Designing a minibinder against an Actinomadura I36 protein

The target is a peptidase inhibitor family I36 protein from Actinomadura.

Target sequence: MTATMGAAPPVGAPSAPATFPSVPAKYYGNADDIPKCRPGHVCATVAYGGKYRVFDFYRYGTYGLSDWHGRGKVVNEQAGGAAARVDDRSGAETACVAAGTALTDVNWDRAGRIRLTTARC

Starting binder: MSERLREQARVMFSAMDENARPPKGNREEVRREKRELLEAGRKSLREFVEALEEDGPSVEGASEEDLREFKRLLEERFRRFEAAVAA

This is the structural model for those sequences.
Amino acid sequence: MTATMGAAPPVGAPSAPATFPSVPAKYYGNADDIPKCRPGHVCATVAYGGKYRVFDFYRYGTYGLSDWHGRGKVVNEQAGGAAARVDDRSGAETACVAAGTALTDVNWDRAGRIRLTTARC
Amino acid sequence: MSERLREQARVMFSAMDENARPPKGNREEVRREKRELLEAGRKSLREFVEALEEDGPSVEGASEEDLREFKRLLEERFRRFEAAVAA
């Protein structure tokens, strides 16, 4: 008897989620192992390959998202009211995460950008 | 080039355009910001291309020819981005 994992058929899954420009990122196999977002940073979590990839943004600017899919989180630990904004692929803002807050159910399927801005939500 | 790859390229190119805008600061801050941006951008391009080569044809549903063309467009566009940041 073969013990087969109940693997879903390959669905043309894209390459691993990435950003332009690059930011530090790490994989975690268990959500409970994801460390607290650092003060002054924005941390975004995206599922990939049965793990979570957590991206660590620490400079104001615009970050293009490549191959982000599924549900995840944005945690905004920035100071001074600085916002973390999620835009769809047309460039329209779909979420604004205020400093000191988090958005725990972000749909990455149509997301195109994350922006770290000094302007408040 | 497949429709999916075209959309990915569009997202990347838009991010390049947004990041090519001049940074604020004194001369040293501007020089440092440009250097760091180019380093982070080169890393992004390298990682993206490597991921595509590893999984591209079987994952994206794109032909090997489509992937080569996509890589060429990315590299060409990135050279323009480098020039814009350096100016």

All structures and outcomes here come from computed predictions, and no affinity has been measured.

Binder F48, in helix 2, only grazes target S66. Does F48Y sacrifice predicted binding strength relative to the template, meaning the best design so far? Yes, it does. The candidate has no reliable pose, and the faint original contact does not explain why an added hydroxyl matters.

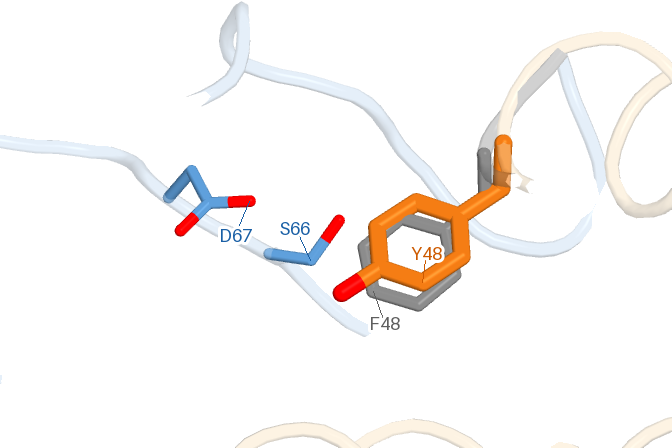
F48Y near target S66 and D67, with the old side chain gray, the new one orange and target residues blue. Dashes in these pictures mark polar contacts in a single prediction; only those that persist from model to model count as bonds in the text.

Binder A15, in helix 1, lightly touches target F20 and G64, while E36, in helix 2, forms a salt bridge with target R59. Following A15K+E36I, how does predicted binding compare with the template's? It is far worse, with no dependable pose. A long, charged lysine may fit poorly beside F20, and isoleucine cannot keep the salt bridge.

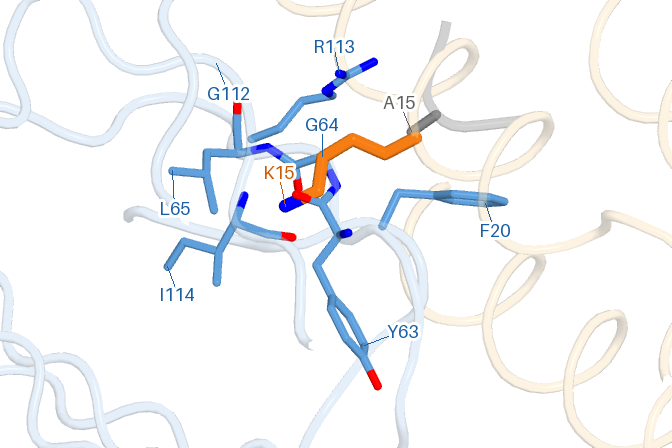
A15K, overlaid on the template's pose, near target F20, Y63, G64 and R113.

Binder S14 brushes target R113, and D55 has no lasting target contact. What does S14Q+D55L do to the modelled interaction? It loosens it greatly, leaving the binder's placement uncertain. These sparse contacts cannot account for the loss.

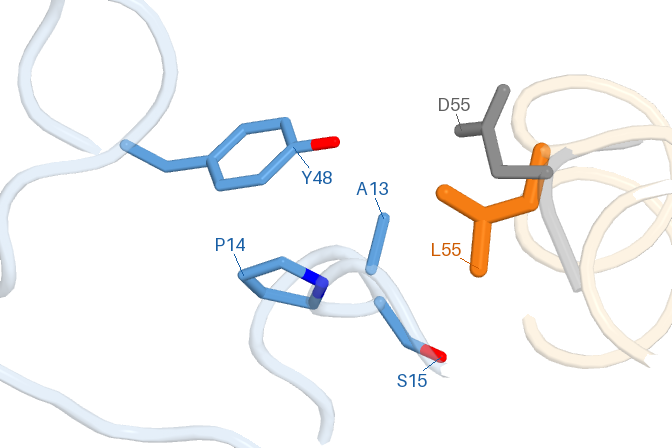
D55L near target A13, P14, S15 and Y48.

Binder E7 lies against target R89 and forms a salt bridge with it, while L37 rests on target P21. Would E7Q+L37Y be expected to raise or lower binding? Lower it sharply, and no convincing pose emerges. Glutamine lacks the charge to pair with arginine, and tyrosine may be too bulky for leucine's place.

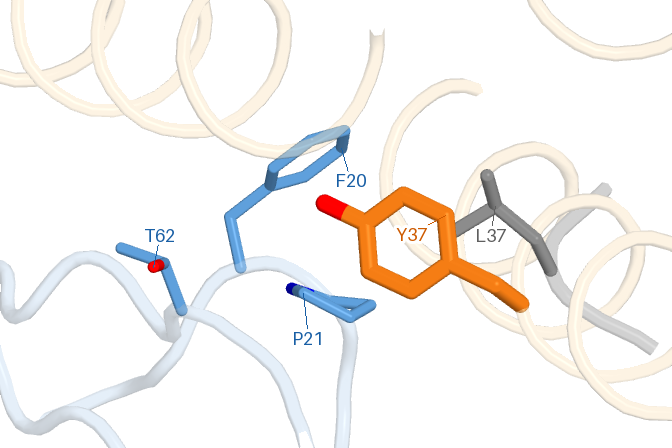
L37Y near target F20, P21 and T62.

Does S14P, at the binder serine that brushes target R113, cost predicted strength? Yes, a great deal, and the model cannot place the binder reliably. Proline lacks a backbone NH and probably distorts helix 1, which carries much of the interface.

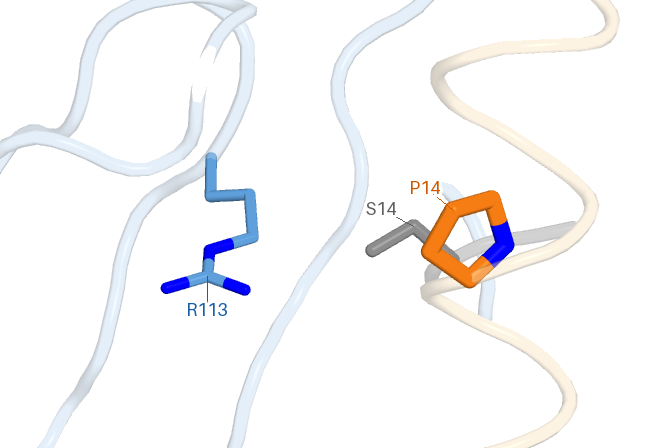
S14P, overlaid on the template's pose, near target R113.

With A15S alone, at the binder alanine near target F20 and G64, how does the candidate compare? It is predicted to bind far worse and has no trustworthy pose. The size change is small, so a likely cause is placing a polar hydroxyl where it is poorly satisfied, beside an aromatic ring.

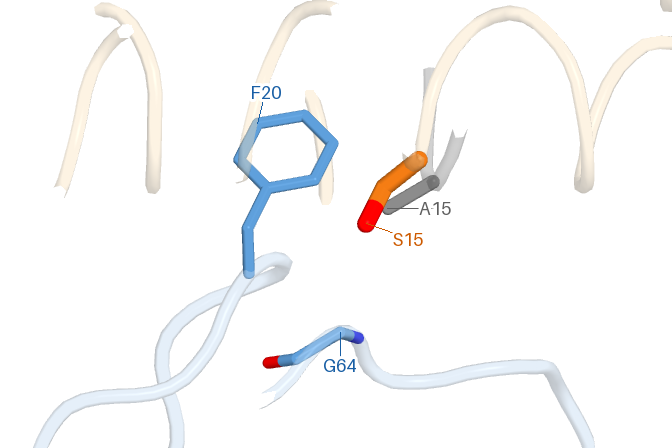
A15S near target F20 and G64.

Binder E36 pairs with target R59, and its neighbor L37 covers target P21. What does E36A+L37V do to the computed interaction? It weakens it severely, and the pose becomes uncertain. Alanine removes the charge and valine shortens the nonpolar reach, so either could undermine helix 2's hold.

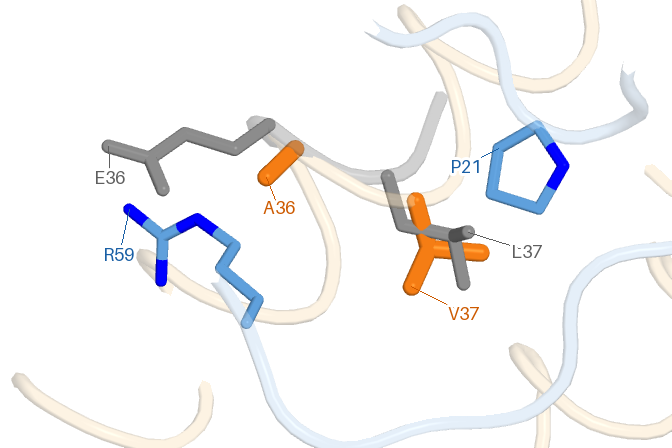
E36A+L37V, overlaid on the template's pose, near target P21 and R59.

Binder V11 sits against target G64, and A15, a turn further along, just reaches target F20 and G64. Should V11T+A15V raise or lower predicted binding? Raise it, and this candidate becomes the template. V15 packs against target F20, T62 and R113, whereas T11 only skims target G64, L65 and G112. Binder Q8 gains packing with target S66, and binder F81 leaves target F20. Fuller nonpolar packing at position 15 is a plausible explanation, though the mutations are not separated.

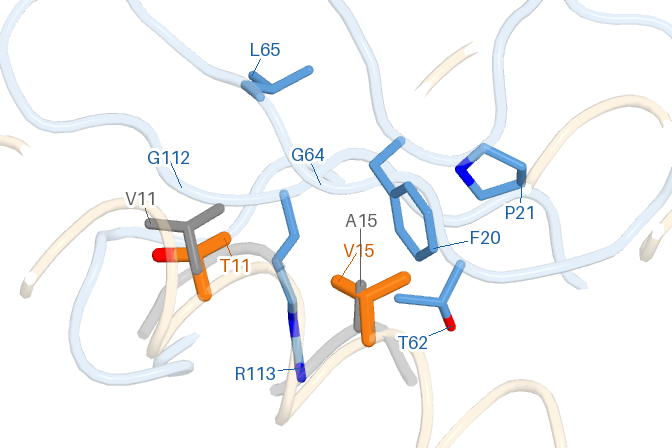
V11T+A15V near target F20, T62, G64, L65, G112 and R113.

Binder R4 forms a salt bridge with target D67, and L37 lies on target P21. Does R4K+L37E sacrifice predicted strength? Yes, heavily, with no credible pose. Lysine keeps the positive charge, so glutamate against a nonpolar proline ring is the more natural suspect, although neither is tested alone.

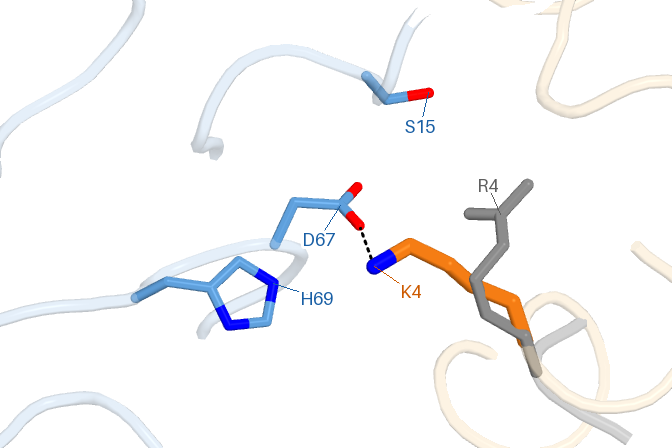
R4K near target S15, D67 and H69.

Binder Q8 packs against target S66, and E33 is only faintly in touch with target R59. After Q8L+E33L, how does modelled binding compare? It is worse. L8 scarcely reaches S66, and L33 makes no consistent contact. The binder shifts, losing L37's contact with target P21 and those of A40 and K43 with target S22. Leucines may be a poor match for these polar surroundings.

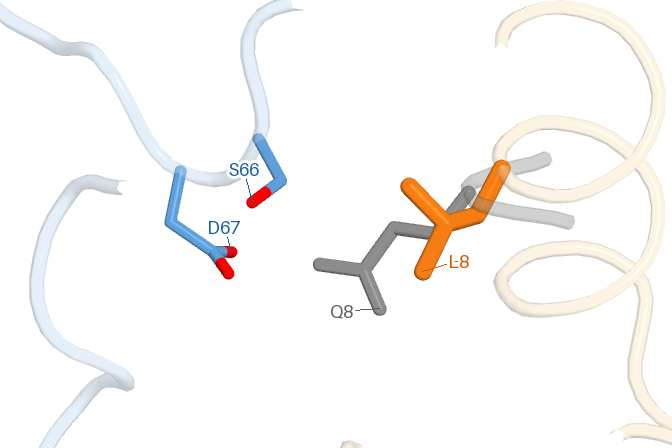
Q8L near target S66 and D67.

Binder T11 makes only glancing contact with target G64, L65 and G112. What does T11I do to the predicted interaction? It tightens it greatly, and I11 is carried forward. Isoleucine packs against target R89 and G112, while binder Q8 gains a hydrogen bond to the backbone of target L65. Target S22 gains a hydrogen bond from binder A40's backbone but loses binder K43. The larger, nonpolar side chain probably fills space that threonine leaves open.

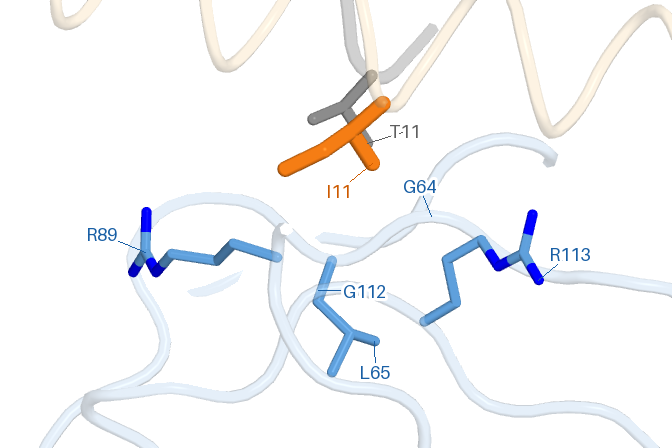
T11I near target G64, L65, R89, G112 and R113.

Binder Q8 now bonds to target L65's backbone and lies against target S66, while V15 packs against target F20, T62 and R113. Would Q8K+V15A be expected to raise or lower binding? Lower it substantially. K8 makes a hydrogen bond to target S66 and a salt bridge with target D67, but A15 only grazes the surface. Binder I11 moves from target R89 and G112 to G64 and L65, and binder E7 loses its packing on R89. The new polar contacts apparently cannot repay the lost packing.

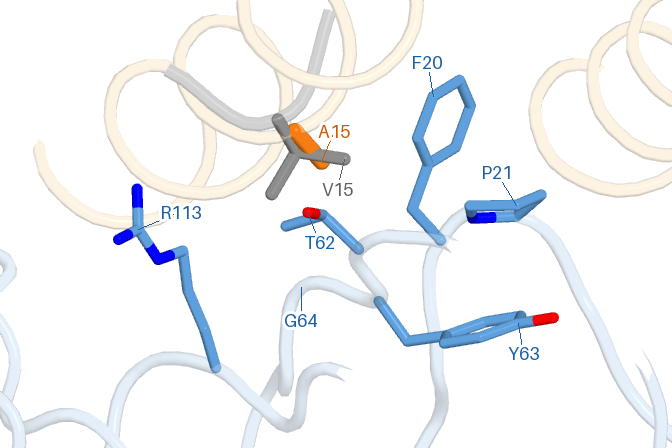
V15A near target F20, T62, G64 and R113.

Binder E18 rests on target T62, and E36 both packs and pairs with target R59. Does E18N+E36D give up predicted strength? Yes, by a wide margin, and no reliable pose remains. Both replacements are shorter and less favorable in a helix, so even the retained charge at 36 may be badly positioned.

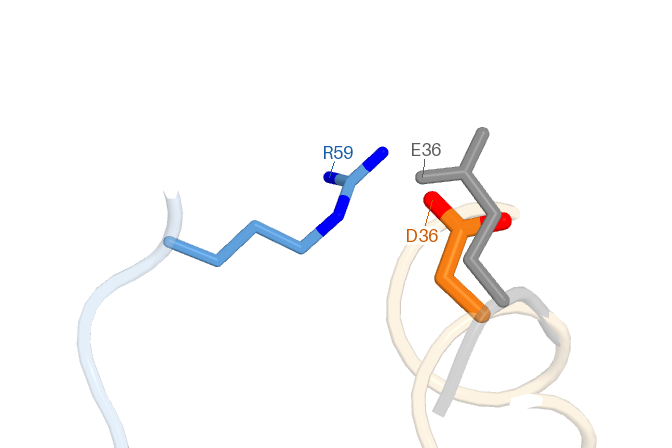
E36D, overlaid on the template's pose, near target R59.

Binder S14 now hydrogen-bonds to target R113, and G41 lightly touches target F20 and P21. Following S14Y+G41N, how does computed binding compare? It is far worse. Y14 packs against R113 and N41 against P21, but the binder shifts. Despite some new contacts elsewhere, binder Q8 loses its bond to target L65 and binder E7 its packing on target R89. Added bulk at two small positions may force the displacement.

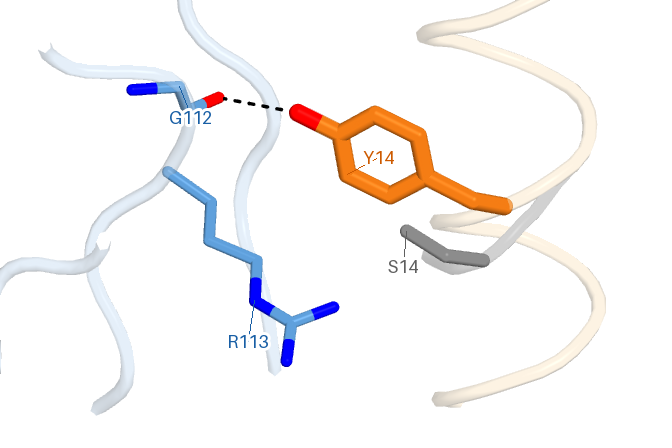
S14Y near target G112 and R113.

Binder N19 packs against target T62 and bonds to its backbone, while A40's backbone hydrogen-bonds to target S22. What does N19H+A40I do to the modelled interaction? It loosens it. H19 keeps the bond but not the packing, and I40 trades the S22 bonds for contact with target R59. Binder V15 also loses target R113, and binder F78 loses target F20. New hydrogen bonds elsewhere, including two to S22, seem not to make up for the poorer fit.

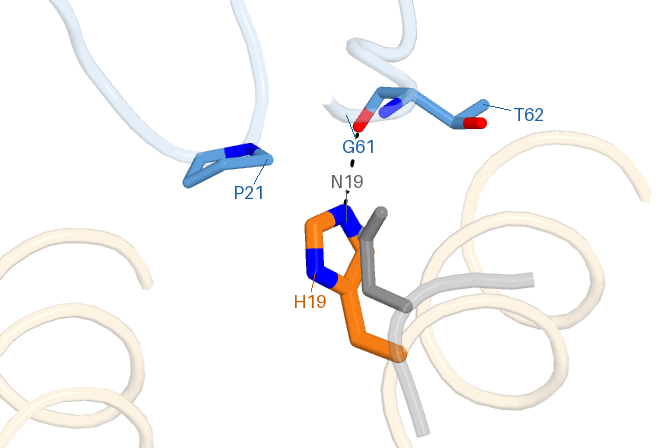
N19H near target P21, G61 and T62.

Binder P23, in a loop, has no persistent target contact, and S58, in helix 2, grazes target G12. Is P23R+S58A expected to raise or lower binding? Raise it, and both mutations join the template. R23 makes no stable contact either, A58 just brushes target V11, and binder E33 loses a salt bridge with target R59. The contacts do not explain the gain, though alanine may stabilize the helix.

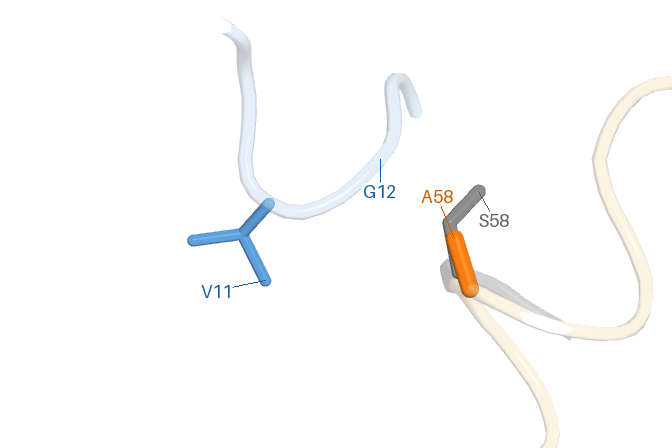
S58A near target V11 and G12.

Binder E18 lies against target T62, and K43 only skims target S22. Does E18Y+K43L sacrifice predicted strength? Yes, greatly, and the pose is unresolved. Tyrosine may fit poorly beside T62, and both mutations remove charged, helix-friendly residues, but their effects cannot be separated.

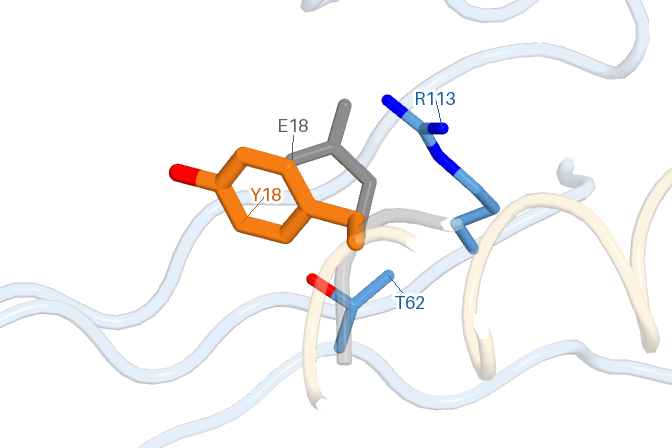
E18Y, overlaid on the template's pose, near target T62 and R113.

The best design overall carries V11I+A15V+P23R+S58A. It has a confidently modelled interface and is predicted to bind far better than the starting binder.

Final binder: MSERLREQARIMFSVMDENARPRKGNREEVRREKRELLEAGRKSLREFVEALEEDGPAVEGASEEDLREFKRLLEERFRRFEAAVAA

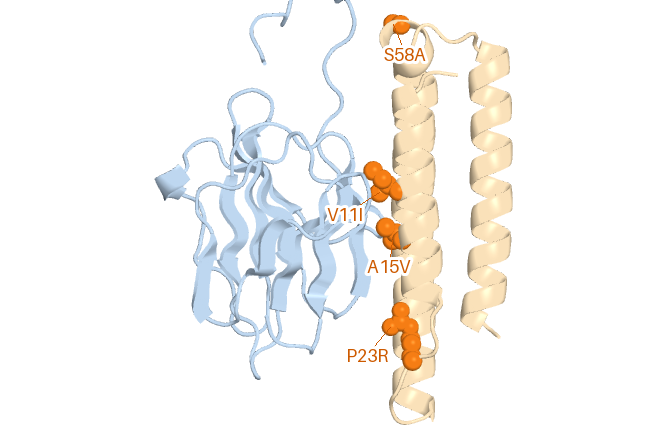
The final complex, with the target pale blue, the binder pale orange and side chains that differ from the start as orange spheres.

Against this target, the predictions favor a well-filled nonpolar face on helix 1. The clearest case is isoleucine at binder position 11, against target R89 and G112. Valine at 15 accompanies it, reaching target F20, T62, Y63 and R113. Binder M12, M16 and F78 also gather on F20, while L37 covers target P21.

Around that core, the favored designs keep polar partners. Binder R4, E7 and E36 pair with target D67, R89 and R59, respectively. Binder Q8 and N19 bond to the backbones of target L65 and T62, binder S14 bonds to target R113, and binder E18 rests on T62. Small binder residues A40 and S44 lie close enough to hydrogen-bond to the target's backbone at S22, with S44 also reaching target T19.

The predictions disfavor polar side chains at binder positions 11 and 15, proline at 14 and tyrosine at 48. They also argue against replacing E18, E36 or L37, or enlarging S14, A40 or G41, although that evidence comes from paired mutations. A new contact is worth little in these models if it disturbs the packing already in place.